# Tuning a minibinder against UPF0201 protein E6H16_10475

The target is UPF0201 protein E6H16_10475, from a Candidatus Bathyarchaeota archaeon.

Target sequence: MTDSGSDNILVEAVVEVRPSEDIEKVKTALSKVITGPIDIVETGQNRFNLRMRSNQRSSLDKLKMIIQRDRIRTAARAVLNRHIEGETLEVYLNKQVAYAGHVSFSQPEGESPLGPIRLVIRSSNLNNVVNWLTSGS

Starting minibinder: MSGEERFKRIFRKILTNGNVDWDEFDEAIEEFEREVEGGDEEKIRRVFRELQKEALELLERRRRRRR

In silico complex, binder last:
């Protein structure tokens, strides 16, 4: 029992830049909810993903702040908990709502024409991470 | 139609259809922000909070149906 909550976390956020989209808007959207360096990953000819990876819980500080400020803690906790599978939590955020500085949990890929932000959190203690994300006042 | 009403309509389209055109989204939010005179940011937050609650309720209903 040595989990400190900040030592064994891996966070990955990925969002597609569709050909019709302004890459700077999609970068902005990702940056509103996650903190860290953003890589551009070519996935095919003229197709790109923006990817952020972090081993710091603080990469989620903006997401935590939005959940607290907008007073959606209880509903967000329920959604996050239901998407835990083993040591992996996978949820999807609407990229246009994120661009506006807010959070809307969206459908998995295939139901959004422009594609969502895919957020994956891995930890040996996801209950602690979710409680932290949805805590406070 | 006011900018707030137009923005709510656009946001609700996002909740049901996933996305709107980026230019349409940008215009709607810029118009709403212009209508909120001189830093009445609390009104903007209240509107987004209302829409976010609607979004979370809709997501919960859709998850139950897909089980």

Every structure here is a computer model, and every binding outcome is a prediction rather than a measurement.

## Helix 3 and its neighbors

Relative to the starting design, R45Y does not alter the predicted association with the target. The binder's R45, on helix 3, lies against the target's R69, placing like charges together. Tyrosine keeps the packing without the charge, but brings no evident gain, so the starting design remains the current lead.

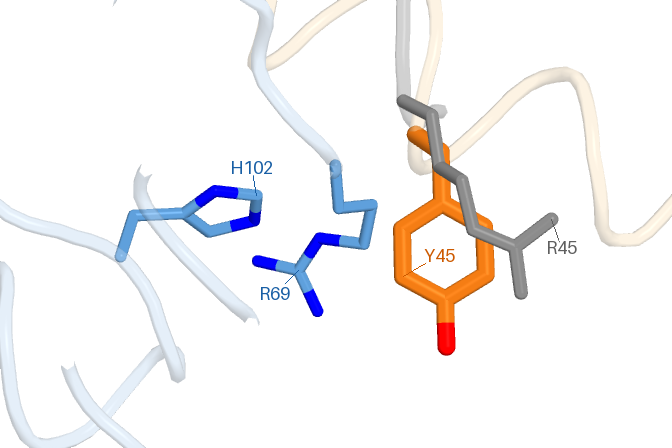
R45Y near the target's R69 and H102, with the old side chain in gray, the new one in orange and target residues in blue. Only one of the repeated predictions is pictured each time, with dashes for its possible hydrogen bonds; the text follows the consensus of the predictions, so the two can differ.

The D21F/L59F mutant is predicted to bind worse than the current lead. Before the changes, D21 in a binder loop grazes the target's Q96, and L59 on helix 3 rests against the target's F105. The mutant has no reliable modeled pose, so neither phenylalanine can be singled out.

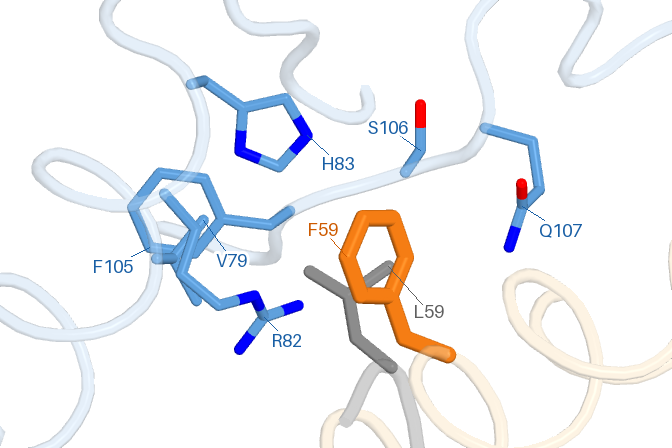
L59F beside the target's V79, H83 and F105.

With E60W, predicted binding holds steady. The helix 3 glutamate forms a salt bridge with the target's R82, which tryptophan only brushes. That bridge appears dispensable here.

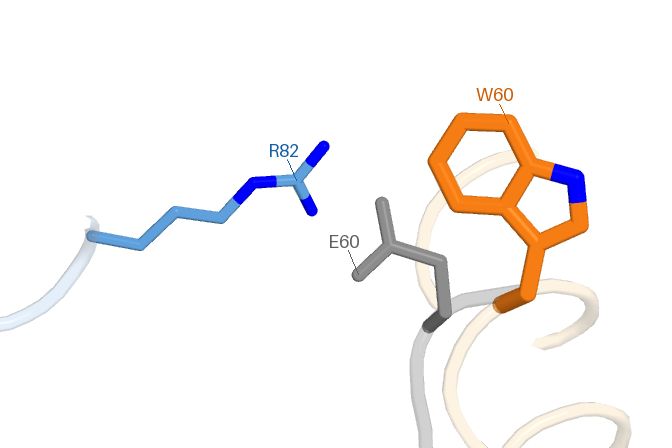
E60W and the target's R82.

Q52Y weakens the predicted association. From helix 3, glutamine hydrogen bonds to the target's D70 and to the backbone of its V103. The mutant finds no convincing pose; a rigid ring probably cannot reproduce the bonds made by a slim, flexible amide.

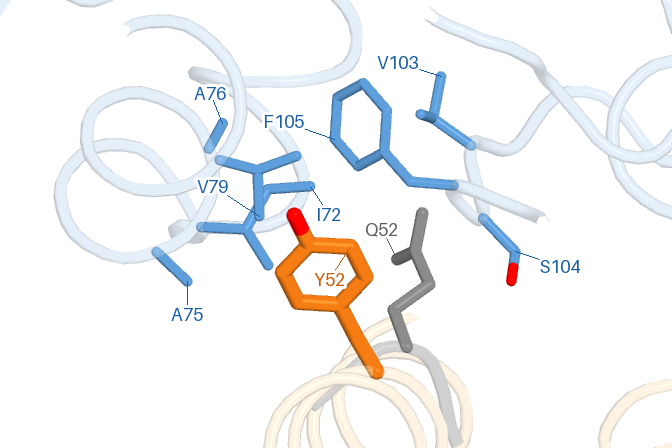
Q52Y among the target's I72, A75, V103 and F105.

The F48W/R63E mutant is expected to bind better, and becomes the current lead. Both changes are on helix 3. Tryptophan keeps phenylalanine's packing on the target's A100 and H102, and its ring NH allows a new hydrogen bond to H102. At binder position 63, an arginine crowding the target's R82 gives way to a glutamate that forms a salt bridge with it and hydrogen bonds to H83. Both make chemical sense, though their shares cannot be separated.

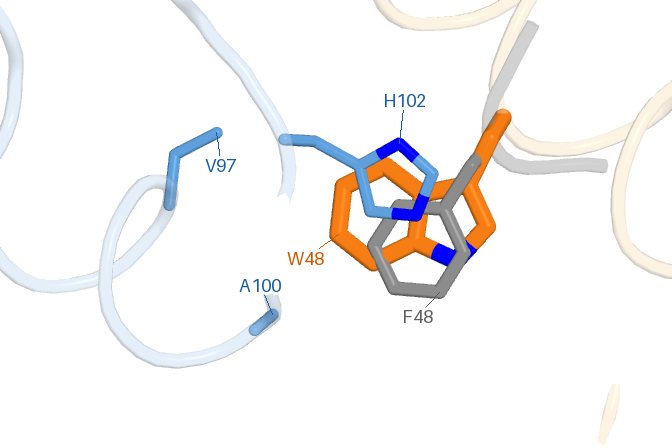
F48W with the target's V97, A100 and H102.

## Helices 1 and 2 and the surrounding contacts

With D26S, predicted binding is about the same, and the current lead stays. Serine on helix 2 gives up aspartate's salt bridge to the target's K25 and hardly reaches its Y99. The binder's D23 pairs with K25 instead, which may compensate.

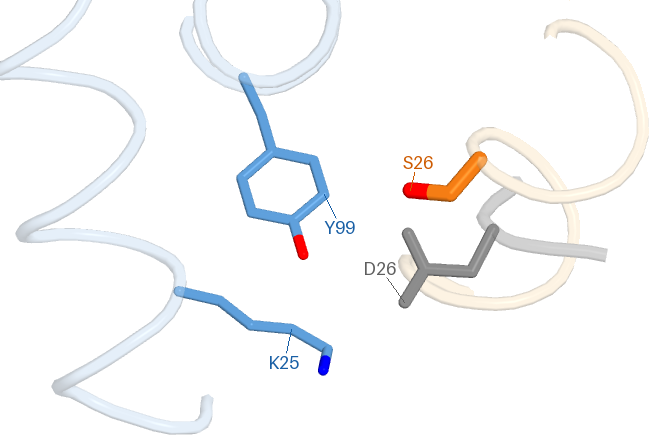
D26S near the target's K25 and Y99.

F25I/E63D weakens the modeled association. On helix 2, phenylalanine lies against the target's Q96 and A100, whereas isoleucine meets Q96 and Y99. On helix 3, the shorter aspartate keeps the bridge to the target's R82 but loses the hydrogen bond to H83. Either the lost ring or the lost reach could be responsible.

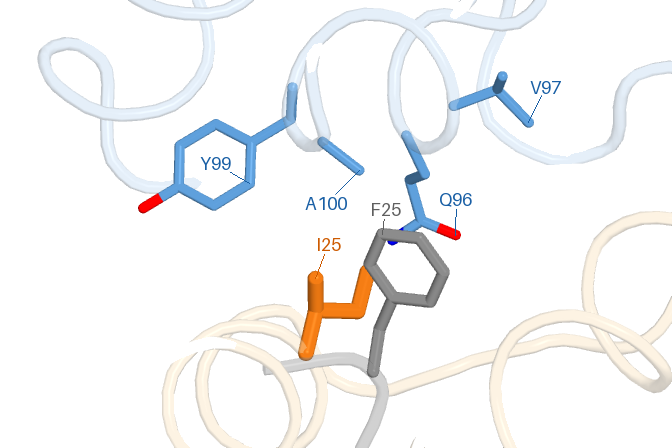
F25I beside the target's Q96, Y99 and A100.

The L15A/N17V/G18S/Q52Y mutant is predicted to bind far worse, with no dependable pose. The binder's L15 and N17, on helix 1, make only glancing contacts, while the backbone of loop residue G18 hydrogen bonds to the target's N94. Q52Y already fares poorly alone, and the other changes may add to the damage.

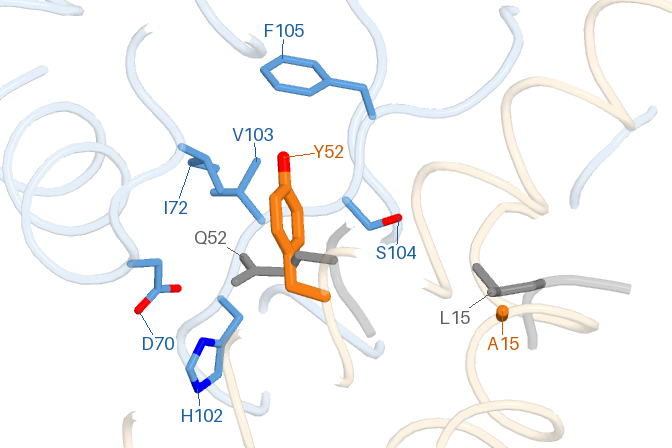
Q52Y and L15A, laid onto the earlier design's pose, with the target's D70, V103 and S104.

With I14L/E30K, predicted binding improves, and both changes carry forward. On helix 1, isoleucine skims the target's N94 and Q96; leucine also skims V97 and E111. Binder position 30, on helix 2, has no steady target contact with either charge. Other contacts come and go, and none clearly explains the gain.

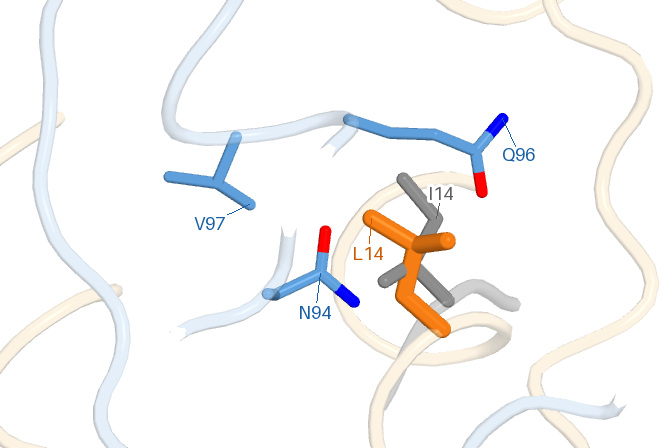
I14L near the target's N94, Q96 and V97.

L14R/R45V/E63K/R66K greatly weakens the predicted association and leaves no trustworthy pose. Binder position 45 loses its charge, and the lightly engaged R66 keeps its sign. More suspect are the arginine at 14, near the target's hydrophobic V97, and the lysine at 63, which replaces an acidic partner of the target's R82 with a like charge. None is tested alone.

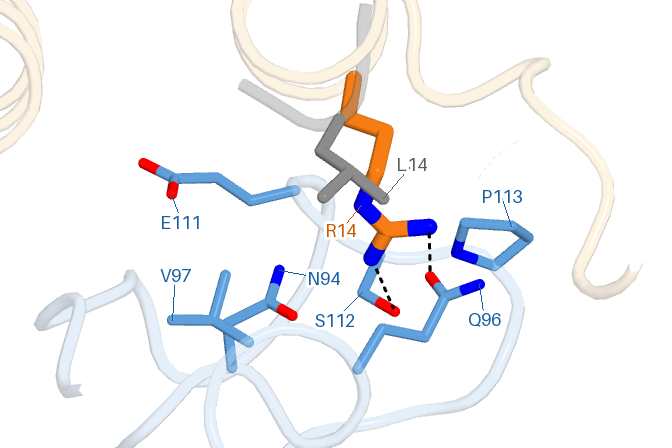
L14R with the target's N94, Q96, V97 and E111.

The F11V/N17K/F25Y/Q52N mutant is expected to bind worse than the current lead. Valine on helix 1 loses the contact that F11 makes with the target's V97, and K17 stays peripheral. The binder's Y25 gains a hydrogen bond to the target's Q96 backbone, but N52 makes neither of glutamine's bonds to D70 and V103. The shortened side chains at 11 and 52 are plausible causes.

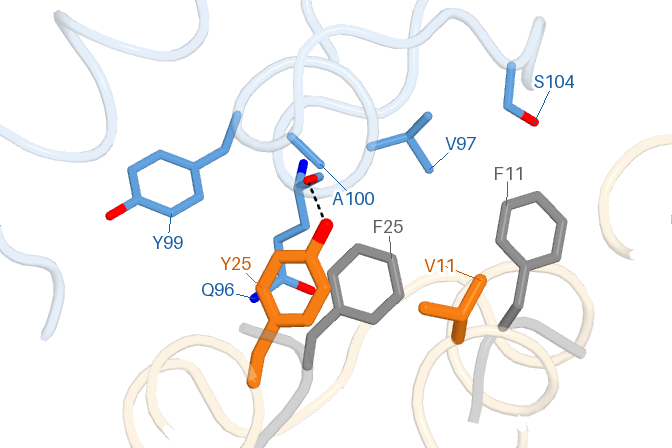
F25Y and F11V beside the target's Q96, V97 and Y99.

With L15V, predicted binding improves, giving a new current lead. Both leucine and valine only graze the target's S104 and E111 from helix 1. The neighboring binder residue L14, however, now settles against the target's N94 and Q96, so the benefit may be indirect.

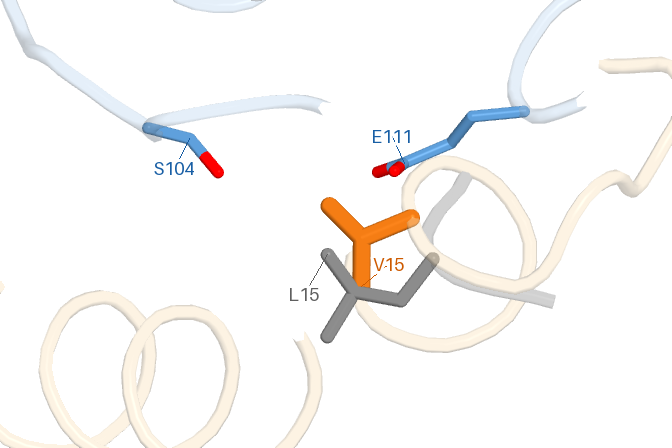
L15V near the target's S104 and E111.

## The surfaces around the target's F105 and V97

D21L/W48H/E63R/R67N sharply weakens the predicted association, and no reliable pose emerges. The binder's loop residues D21 and R67 have little or no target contact to lose. Histidine at 48 offers less surface to the target's A100 and H102, and arginine at 63 restores a like charge by its R82. Those two changes seem the likelier culprits.

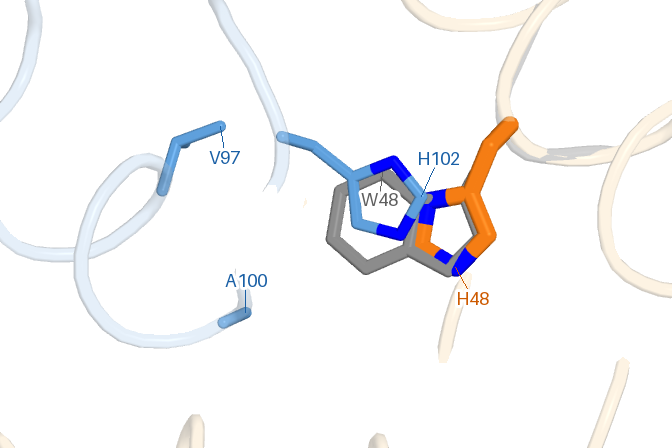
W48H with the target's V97, A100 and H102.

The R49I/L59Y mutant is predicted to bind about as well as the current lead, and is not kept. On helix 3, R49 lies against the target's R71, while isoleucine contacts D70 instead. Like leucine, tyrosine at 59 covers the target's F105 and S106; it trades Q107 for V79 and hydrogen bonds to H83. Losses elsewhere, including a backbone bond between the binder's N17 and the target's E111, may offset this.

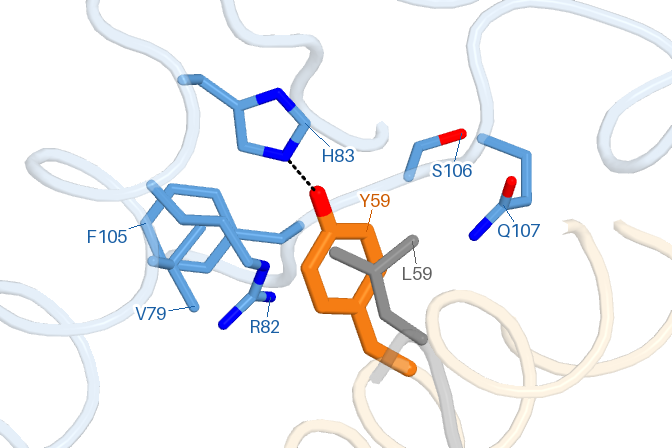
L59Y from R49I/L59Y, with the target's V79, H83, F105 and S106.

With T16R/L59Y, predicted binding is essentially unchanged. Neither threonine nor arginine at 16, on helix 1, steadily touches the target. The binder's Y59 again reaches the target's V79 and H83, a reminder that added contacts need not improve a design.

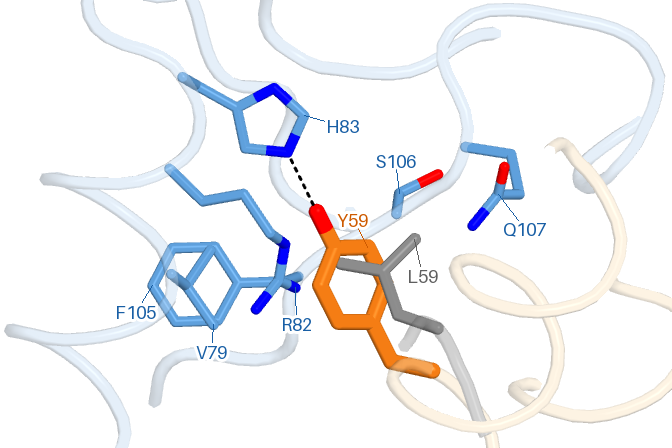
L59Y from T16R/L59Y, with the target's V79, H83 and F105.

F11M greatly weakens the modeled association. The binder's phenylalanine sits against the target's V97, whereas methionine holds no steady contact. Since this change comes alone, it suggests that a flexible hydrophobic chain cannot stand in for the ring.

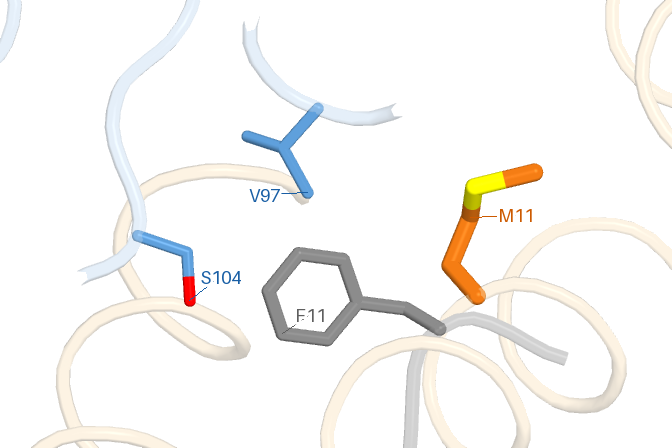
F11M near the target's V97 and S104.

The F11Y/L59R mutant is expected to bind far worse. The binder's Y11 still packs against the target's V97. Its R59 keeps leucine's contacts and hydrogen bonds to the target's H83 and S106 backbone, so the contacts do not explain the drop. Burying a hydroxyl at 11 or bringing a positive charge near the target's R82 might be costly.

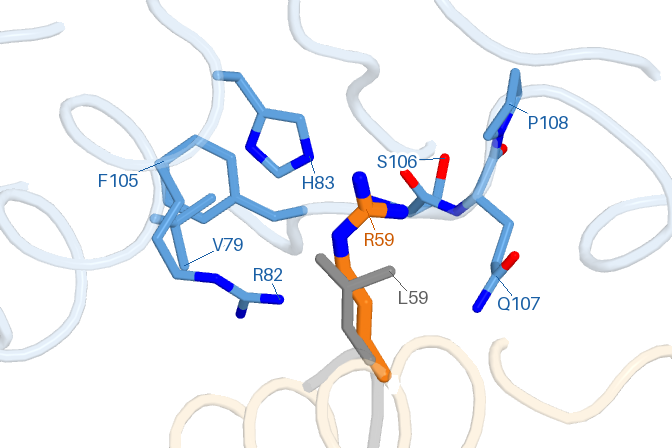
L59R with the target's R82, H83, F105 and S106.

With I29L/V36A/R49I/L59Y, predicted binding improves, and all four changes are kept. On helix 2, I29 scarcely reaches the target's A100, but leucine packs against both Y99 and A100. Binder position 36 has no steady target contact before or after. I49 lies against the target's R71, and Y59 makes its familiar contacts. Because R49I/L59Y alone is neutral, the helix 2 pair appears to make the difference, most plausibly through L29.

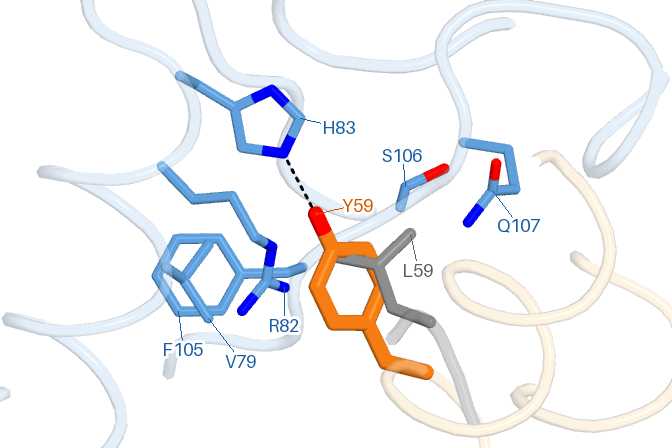
L59Y from I29L/V36A/R49I/L59Y, with the target's V79, H83 and F105.

L29Q/E60L weakens the predicted association. The polar glutamine loses leucine's packing on the target's Y99 and barely meets A100, while L60 gives up the bridge to the target's R82. The binder's D26 also loses its hold on Y99. Losing the R82 bridge was tolerated in an earlier design, which points tentatively to position 29.

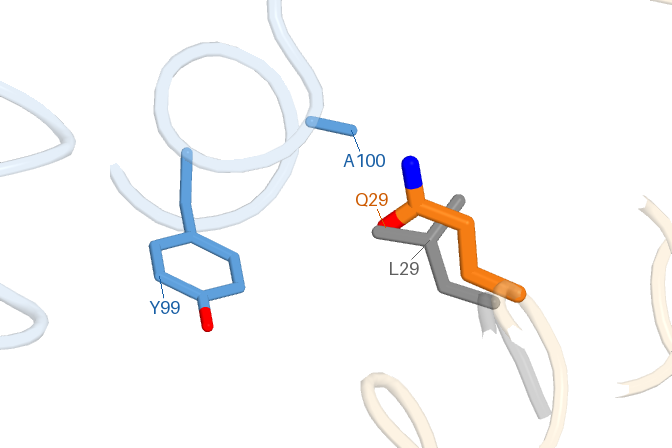
L29Q beside the target's Y99 and A100.

## The whole interface

The best design overall carries I14L/L15V/I29L/E30K/V36A/F48W/R49I/L59Y/R63E. It has a confidently modeled interface and is predicted to bind far better than the starting design.

Final sequence: MSGEERFKRIFRKLVTNGNVDWDEFDEALKEFEREAEGGDEEKIRRVWIELQKEALELYERRERRRR

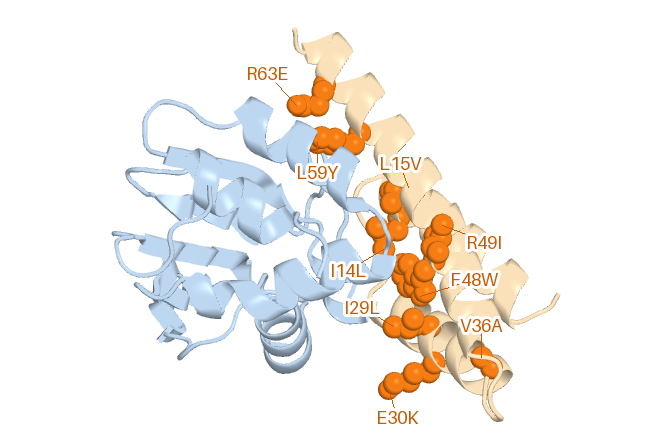
The final complex, with the target in pale blue, the binder in pale orange and side chains that differ from the start as orange spheres.

The predictions favor hydrophobic cover for the target's Q96 to H102 stretch: phenylalanine at binder positions 11 and 25, leucine at 14 and 29, and tryptophan at 48, with the smaller valine nearby at 15. The binder's W22, never varied, also packs here. Along helix 3, they favor glutamine at 52 to reach the target's D70 and V103 backbone, leucine or tyrosine at 59 over its F105, and glutamate at 63 facing its R82 and H83. Binder positions 26, 45 and 60 each tolerate the loss of their charge in the single changes tried.

The clearest things to avoid are methionine at binder position 11 and tyrosine at 52. On the less direct evidence of combined changes, the predictions also disfavor shorter side chains at 11, 48 and 52, a polar residue at 29, and positive charges at 14, 59 or 63.